# Designing a minibinder against L-rhamnose mutarotase

The surface this binder covers is mostly helical, with loops at its edges. It mixes small alanines, exposed prolines and a tryptophan with charged side chains of both signs. It belongs to an L-rhamnose mutarotase from Actinomycetes, and the binder, 73 residues long, lays two helices against it.

Target sequence: MTTFPTTPVPIPANQHRSRRFGQVIGVHPEHRQEYLRLHAAVWPEVEAALTRANVRNYTIFIHDDLLFAYFEYVGDDLEADLASIAADPTTQRWWTHTDPCQRRLTDGPGGPWTEMTEVWHLD

Starting binder: QELEEELELFAEAVETQLERMTSPFGRLLKKAKDAKEREKILEFFVKTMANFLKIAAEEFKKILEKDAEEDNQ

Here is the predicted structure of the unmutated complex.
């Protein structure tokens, strides 16, 4: 809602806005093909855990050695939903396969993905 | 050589998983309303950590077993 706003004025009370997240991370060149193989058949329980945590439209794009993730959050308690994802044993195991493929672009908390700033949106 | 790289990637993955767990649980603890809610969050966190440690130990053993098999070829 953001740095270049335009009209129209939102209709009050009945509009619900999901939070949108854009993230970027590297992929190690020697593990790029494994990353693609894993995401050609994401484990069903990993998908279910994301859905239960109110994550929608989770999409990962790749260009060269960069991965770009987009997702929407439609829940009411982000931290509880993030905790539920982190607690899922199948997702924990899934991450043991994906984390070695990924290459951090920045150090610090909130990782391993780097958060991107949303600069524009159209419904 | 290859073992060393696998161990470094494993260590980085462990750090990443710890961040995934500690960050949202820490924020939940900060906004807990009372001691009962705080206790419930801590129990959930401990269970989450226990599961992670079991998985991490299994993955560590796989890395060592893979290296031992490759050295025998």
């Amino acid at each position: 809602m953001t740095t270049f706003p335009t009209t129209p004025v939102p209709i009050p009370a009945n509009q619900h806005r999901s939070r949108r997240f854009g993230q970027v991370i590297g992929v190690h060149p020697e593990h790029r093909q494994e990353y693609l193989r894993l995401h050609a058949a994401v484990w069903p329980e990993v998908e279910a855990a994301l859905t239960r945590a109110n994550v929608r439209n989770y999409t990962i794009f790749i260009h060269d050695d960069l991965l770009f993730a987009y997702f929407e959050y439609v829940g009411d308690d982000l931290e509880a939903d993030l905790a539920s994802i982190a607690a899922d044993p199948t997702t924990q195991r899934w991450w043991t396969h994906t984390d070695p493929c990924q290459r951090r672009l920045t150090d610090g908390p909130g990782g391993p993905w780097t958060e991107m700033t949303e600069v524009w949106h159209l419904d | 050589q290859e073992l060393e790289e696998e161990l470094e990637l494993f260590a980085e993955a462990v750090e990443t998983q710890l961040e995934r767990m500690t960050s949202p649980f820490g924020r939940l603890l900060k906004k807990a309303k009372d001691a009962k809610e705080r206790e419930k969050i801590l129990e959930f966190f401990v269970k989450t950590m226990a599961n992670f440690l079991k998985i991490a130990a299994e993955e560590f053993k796989k890395i060592l077993e893979k290296d031992a098999e490759e050295d025998n070829q």

All structures and outcomes here come from computer prediction, and none has been tested in the lab. Each mutant makes one edit to the binder and is compared with the best design so far.

1. Gln17Asn, in the binder's first helix, is predicted to strengthen binding. Glutamine rests on the target's Trp95 and hydrogen bonds to the backbone of Gln92. The shorter asparagine stays on Trp95 but bonds to Asp99 instead. The binder's Ala13, Arg20 and Met21 also pick up contacts, suggesting that a shorter side chain lets this helix settle more snugly. The edit is carried forward.

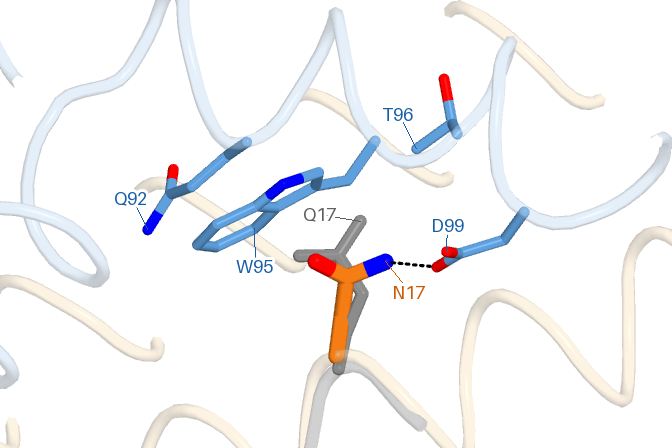
Gln17Asn beside the target's Gln92, Trp95, Thr96 and Asp99, with the old side chain in gray, the new one in orange and target residues in blue. Each close-up shows one of several predicted models, with close polar atoms joined by dashes; the description keeps to bonds found in a majority of the models.

2. Glu59Asp, in the second helix, ranks lower. Glutamate lies against the target's Arg93, forms a salt bridge with it and hydrogen bonds to His97. Aspartate keeps only the salt bridge, and some packing elsewhere is lost. The charge is unchanged, so reach is probably what matters.

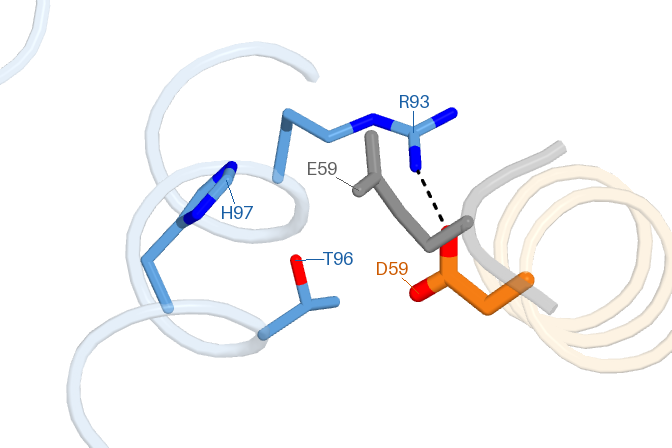
Glu59Asp with the target's Arg93, Thr96 and His97.

3. Arg20Gln is predicted to weaken binding sharply. Both side chains lie against the target's Trp95 and Pro112, but only arginine makes a salt bridge with Asp99. Glutamine may be a poor compromise, a polar group beside two rings with no charge pairing to compensate.

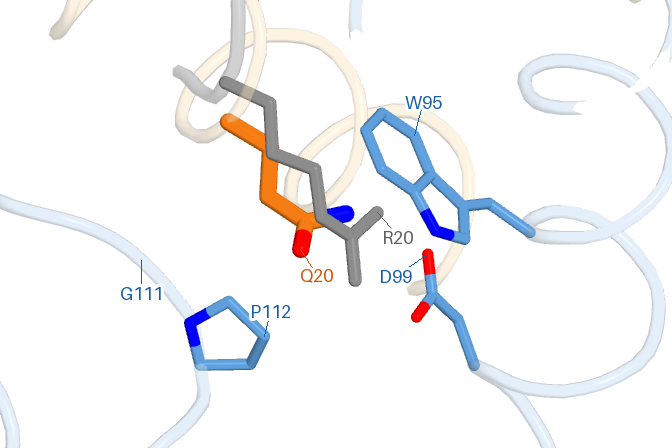
Arg20Gln among the target's Trp95, Asp99, Gly111 and Pro112.

4. Phe10Leu ranks far lower. The phenylalanine only grazes the target's Thr96, and leucine has no consistent contact at all. So small a change hardly explains the drop. This first-helix position may instead help support the binder's own structure.

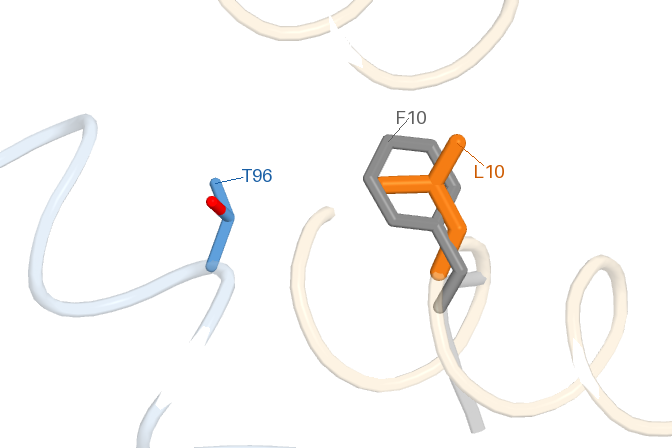
Phe10Leu near the target's Thr96.

5. Glu19Gln leaves predicted binding about where it was. The salt bridge from the first helix to the target's loop residue Arg104 becomes a hydrogen bond. A neutral polar partner appears to serve this arginine about as well, and the best design so far keeps its glutamate.

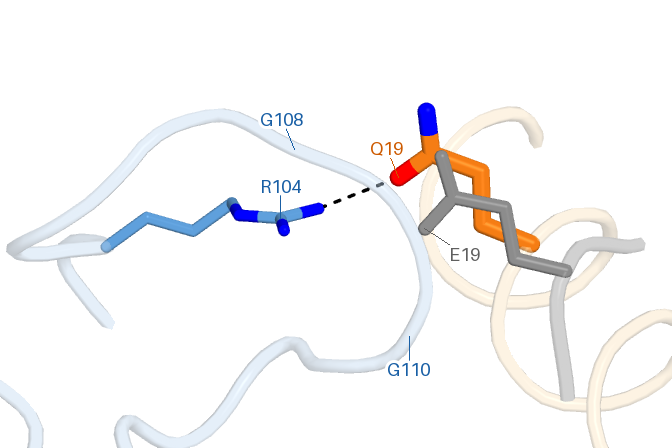
Glu19Gln with the target's Arg104, Gly108 and Gly110.

6. Leu9Val is predicted to weaken binding. Either residue touches the target's Pro100, but with valine the binder's Ala13, Phe52 and Glu59 lose packing on Pro100, Gln92 and Arg93, respectively. Valine is shorter and less comfortable in a helix, which could shift how the binder sits.

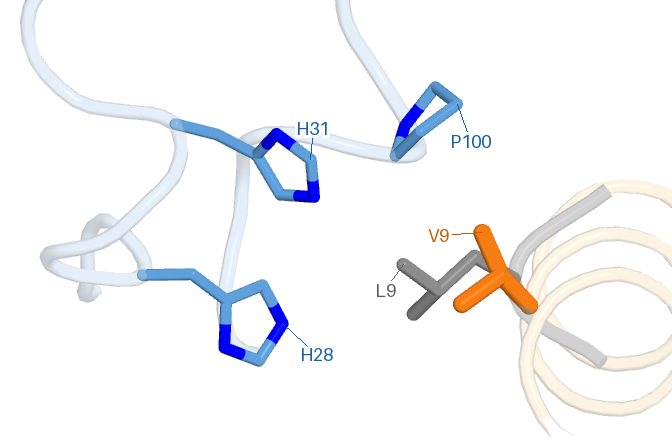
Leu9Val near the target's His28, His31 and Pro100.

7. Glu58Asp ranks lower. The salt bridge to the target's Arg93 survives, while the binder's neighboring Glu59 trades its packing on Arg93 for Thr96. The contacts offer little explanation, though aspartate's shorter reach and weaker helix preference are plausible costs.

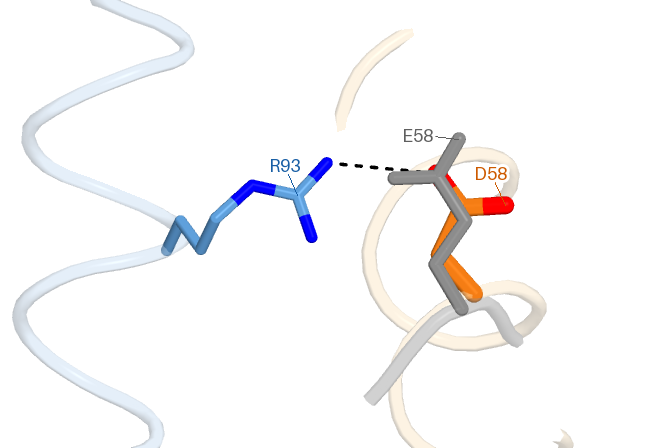
Glu58Asp and the target's Arg93.

8. Glu59Phe brings a large drop in predicted binding. Glutamate's contacts with the target's Arg93 and His97 all disappear, and the ring merely brushes Thr96. The first helix loses some packing too. Together with the aspartate result, this suggests that the position needs both negative charge and length.

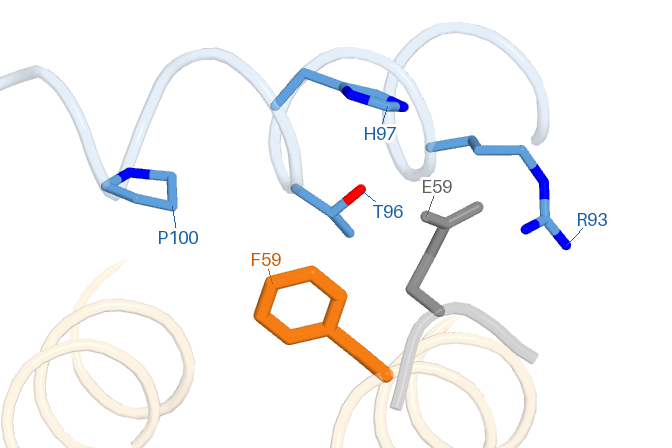
Glu59Phe with the target's Arg93, Thr96, His97 and Pro100.

9. Arg20Leu ranks about level with the best design so far and is not kept. Leucine covers the target's Trp95 and Pro112 without a salt bridge to Asp99, which now hydrogen bonds to the binder's Thr16 in place of Asn17. The salt bridge is therefore dispensable, and its loss alone cannot explain glutamine's poor showing. Leucine may make up for it with better hydrophobic packing.

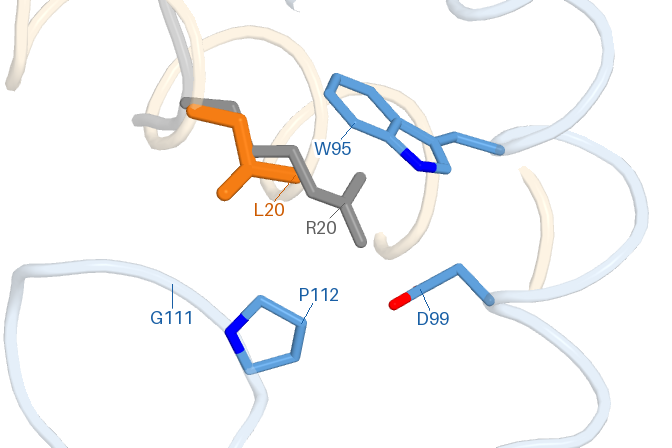
Arg20Leu among the target's Trp95, Asp99, Gly111 and Pro112.

10. Thr16Tyr makes little difference to predicted binding. Threonine, on the first helix, touches the target's Asp99 and Pro112, and tyrosine extends to Arg104 as well. There seems to be room for a large ring but no reward for it, so threonine stays.

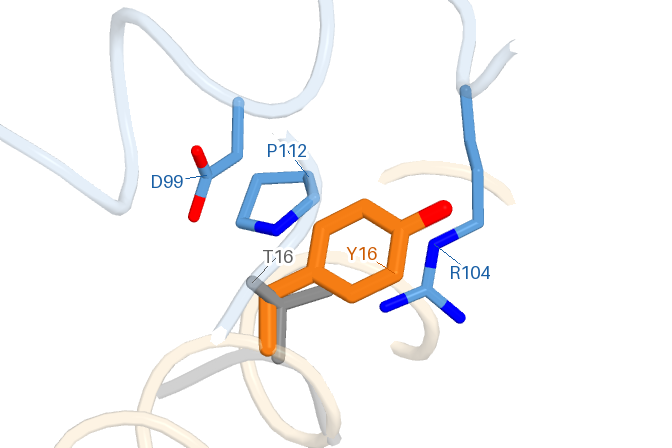
Thr16Tyr with the target's Asp99, Arg104 and Pro112.

11. Phe25Met ranks about the same and is set aside. Both side chains rest on the target's Ala83. An alanine offers only a methyl group, which a flexible hydrophobic chain can apparently cover as well as a ring can.

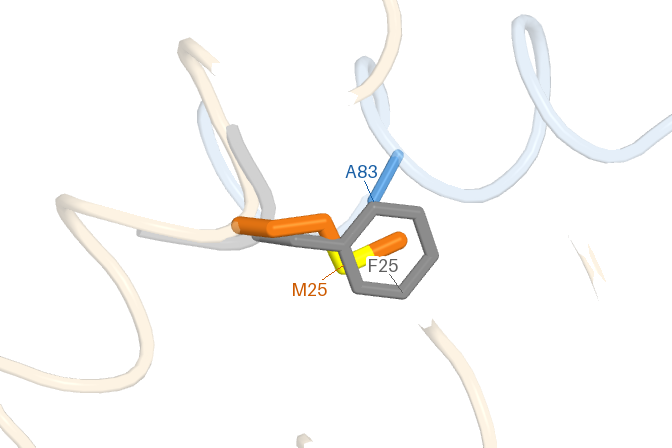
Phe25Met against the target's Ala83.

12. Pro24Ile is predicted to strengthen binding. Isoleucine meets the same target residues as proline, Leu82 and Ala83. Elsewhere, the binder's Lys31 gains a salt bridge to Glu79 and Phe52 reaches Thr96, while a few contacts go, including Asn17's hydrogen bond to Asp99. Proline lacks the backbone NH that helices use for hydrogen bonding, so replacing it may steady the first helix while offering more nonpolar surface. The best design so far now carries Asn17 and Ile24.

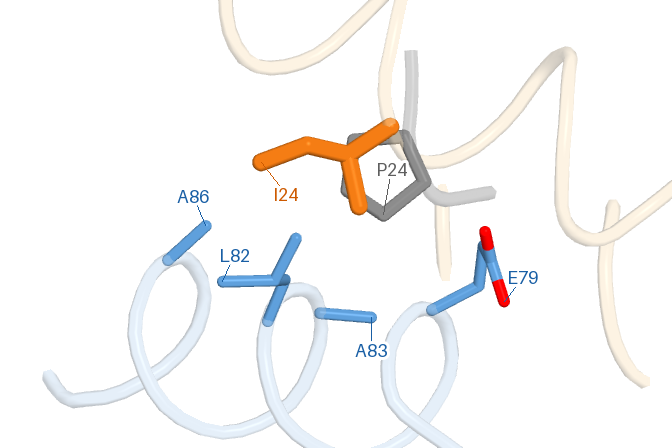
Pro24Ile with the target's Glu79, Leu82, Ala83 and Ala86.

13. Ile55Val leaves the ranking essentially unchanged. Valine, on the second helix, still lies against the target's Gln92 and Arg93 but no longer reaches Pro89. That contact seems expendable, or is offset by Asn17 and Met21 regaining theirs. Isoleucine is retained.

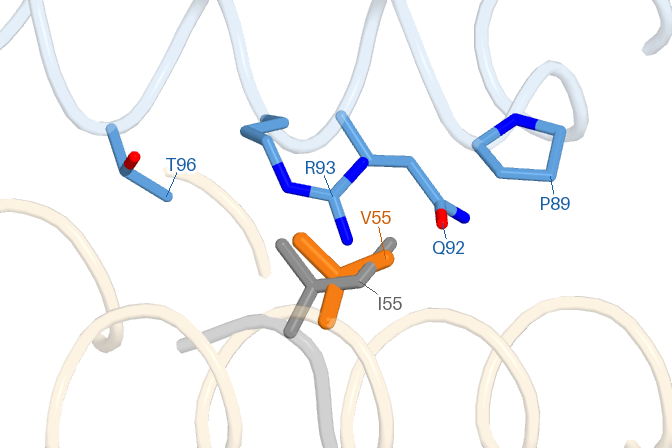
Ile55Val with the target's Pro89, Gln92, Arg93 and Thr96.

14. Lys31Arg has no clear effect on predicted binding, and lysine stays. Late in the first helix, lysine pairs with the target's Asp77 and Glu79, whereas arginine pairs only with Asp77. The link to Glu79 appears to contribute little.

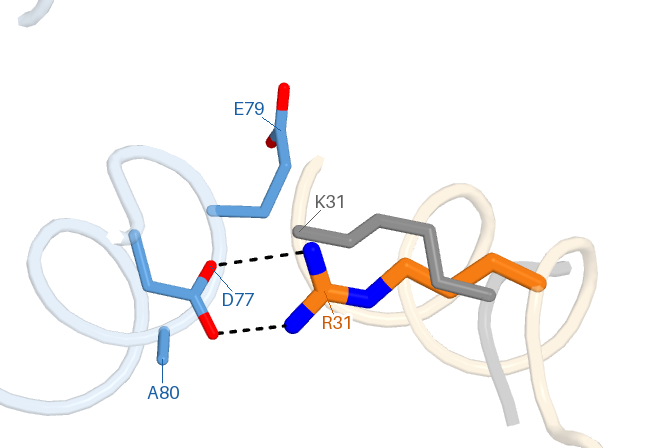
Lys31Arg near the target's Asp77, Glu79 and Ala80.

15. Lys31Glu also ranks about the same and is not adopted. The salt bridges vanish, and a negative charge now sits near the target's Asp77 and Glu79. Tolerance of a full charge reversal suggests that this edge of the interface is open to water, which screens attraction and repulsion alike.

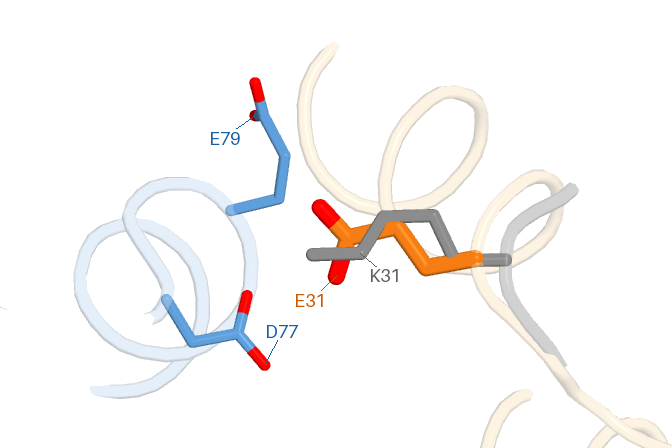
Lys31Glu beside the target's Asp77 and Glu79.

16. With Phe10Met, predicted binding holds steady, and the edit is not carried forward. Methionine settles against the target's Thr96, which phenylalanine only skims. An aromatic ring is evidently not required. Perhaps the long, flexible methionine fills phenylalanine's space in a way that branched leucine cannot.

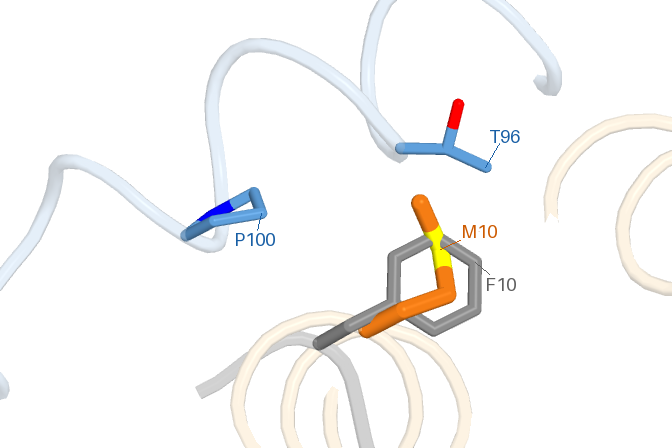
Phe10Met near the target's Thr96 and Pro100.

17. Ala13Tyr ranks lower. Alanine fits against the target's Asp99 and Pro100, while tyrosine spreads over Trp95, Thr96 and Asp99 and hydrogen bonds to Gln92. However, the binder's Asn17 loses Trp95, Thr48 loses its hydrogen bond to Gln92, and Phe52 stops packing on Gln92. The ring probably crowds out neighbors that were already well placed.

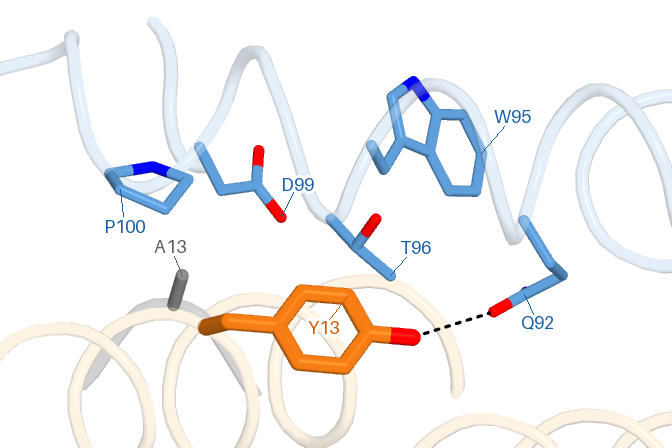
Ala13Tyr among the target's Gln92, Trp95, Thr96, Asp99 and Pro100.

The best design overall is the twelfth mutant, which combines Gln17Asn and Pro24Ile. It ranks far above the starting binder, and its interface is predicted with confidence.

Final binder: QELEEELELFAEAVETNLERMTSIFGRLLKKAKDAKEREKILEFFVKTMANFLKIAAEEFKKILEKDAEEDNQ

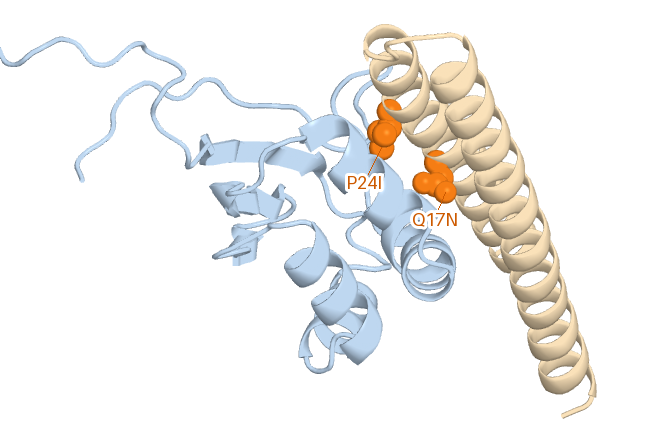
The final complex, with the target in pale blue, the binder in pale orange and the side chains that differ from the start as orange spheres.

What does this target want from a binder? Along its stretch from Trp95 to Pro100, the predictions favor a close fit: a small residue at binder position 13, asparagine over glutamine at 17, and leucine over valine at 9. Position 20, against the target's Trp95 and Pro112, takes arginine or leucine, and position 10 takes phenylalanine or methionine.

Over the target's Leu82 and Ala83, the predictions favor hydrophobic cover, with isoleucine over proline at binder position 24 and phenylalanine or methionine at 25. At the target's Arg93, they favor full-length glutamates at binder positions 58 and 59, the latter also reaching His97. The binder's Phe44, Thr48 and Phe52 line the target around Ala87 and Gln92, but their importance is untested.

Binder positions 16, 19, 31 and 55 tolerate the changes tried, so a salt bridge or extra contact there need not improve predicted binding. The edits to avoid are shortening either glutamate at 58 and 59, or placing an aromatic ring at 13 or 59, valine at 9, leucine at 10 or glutamine at 20.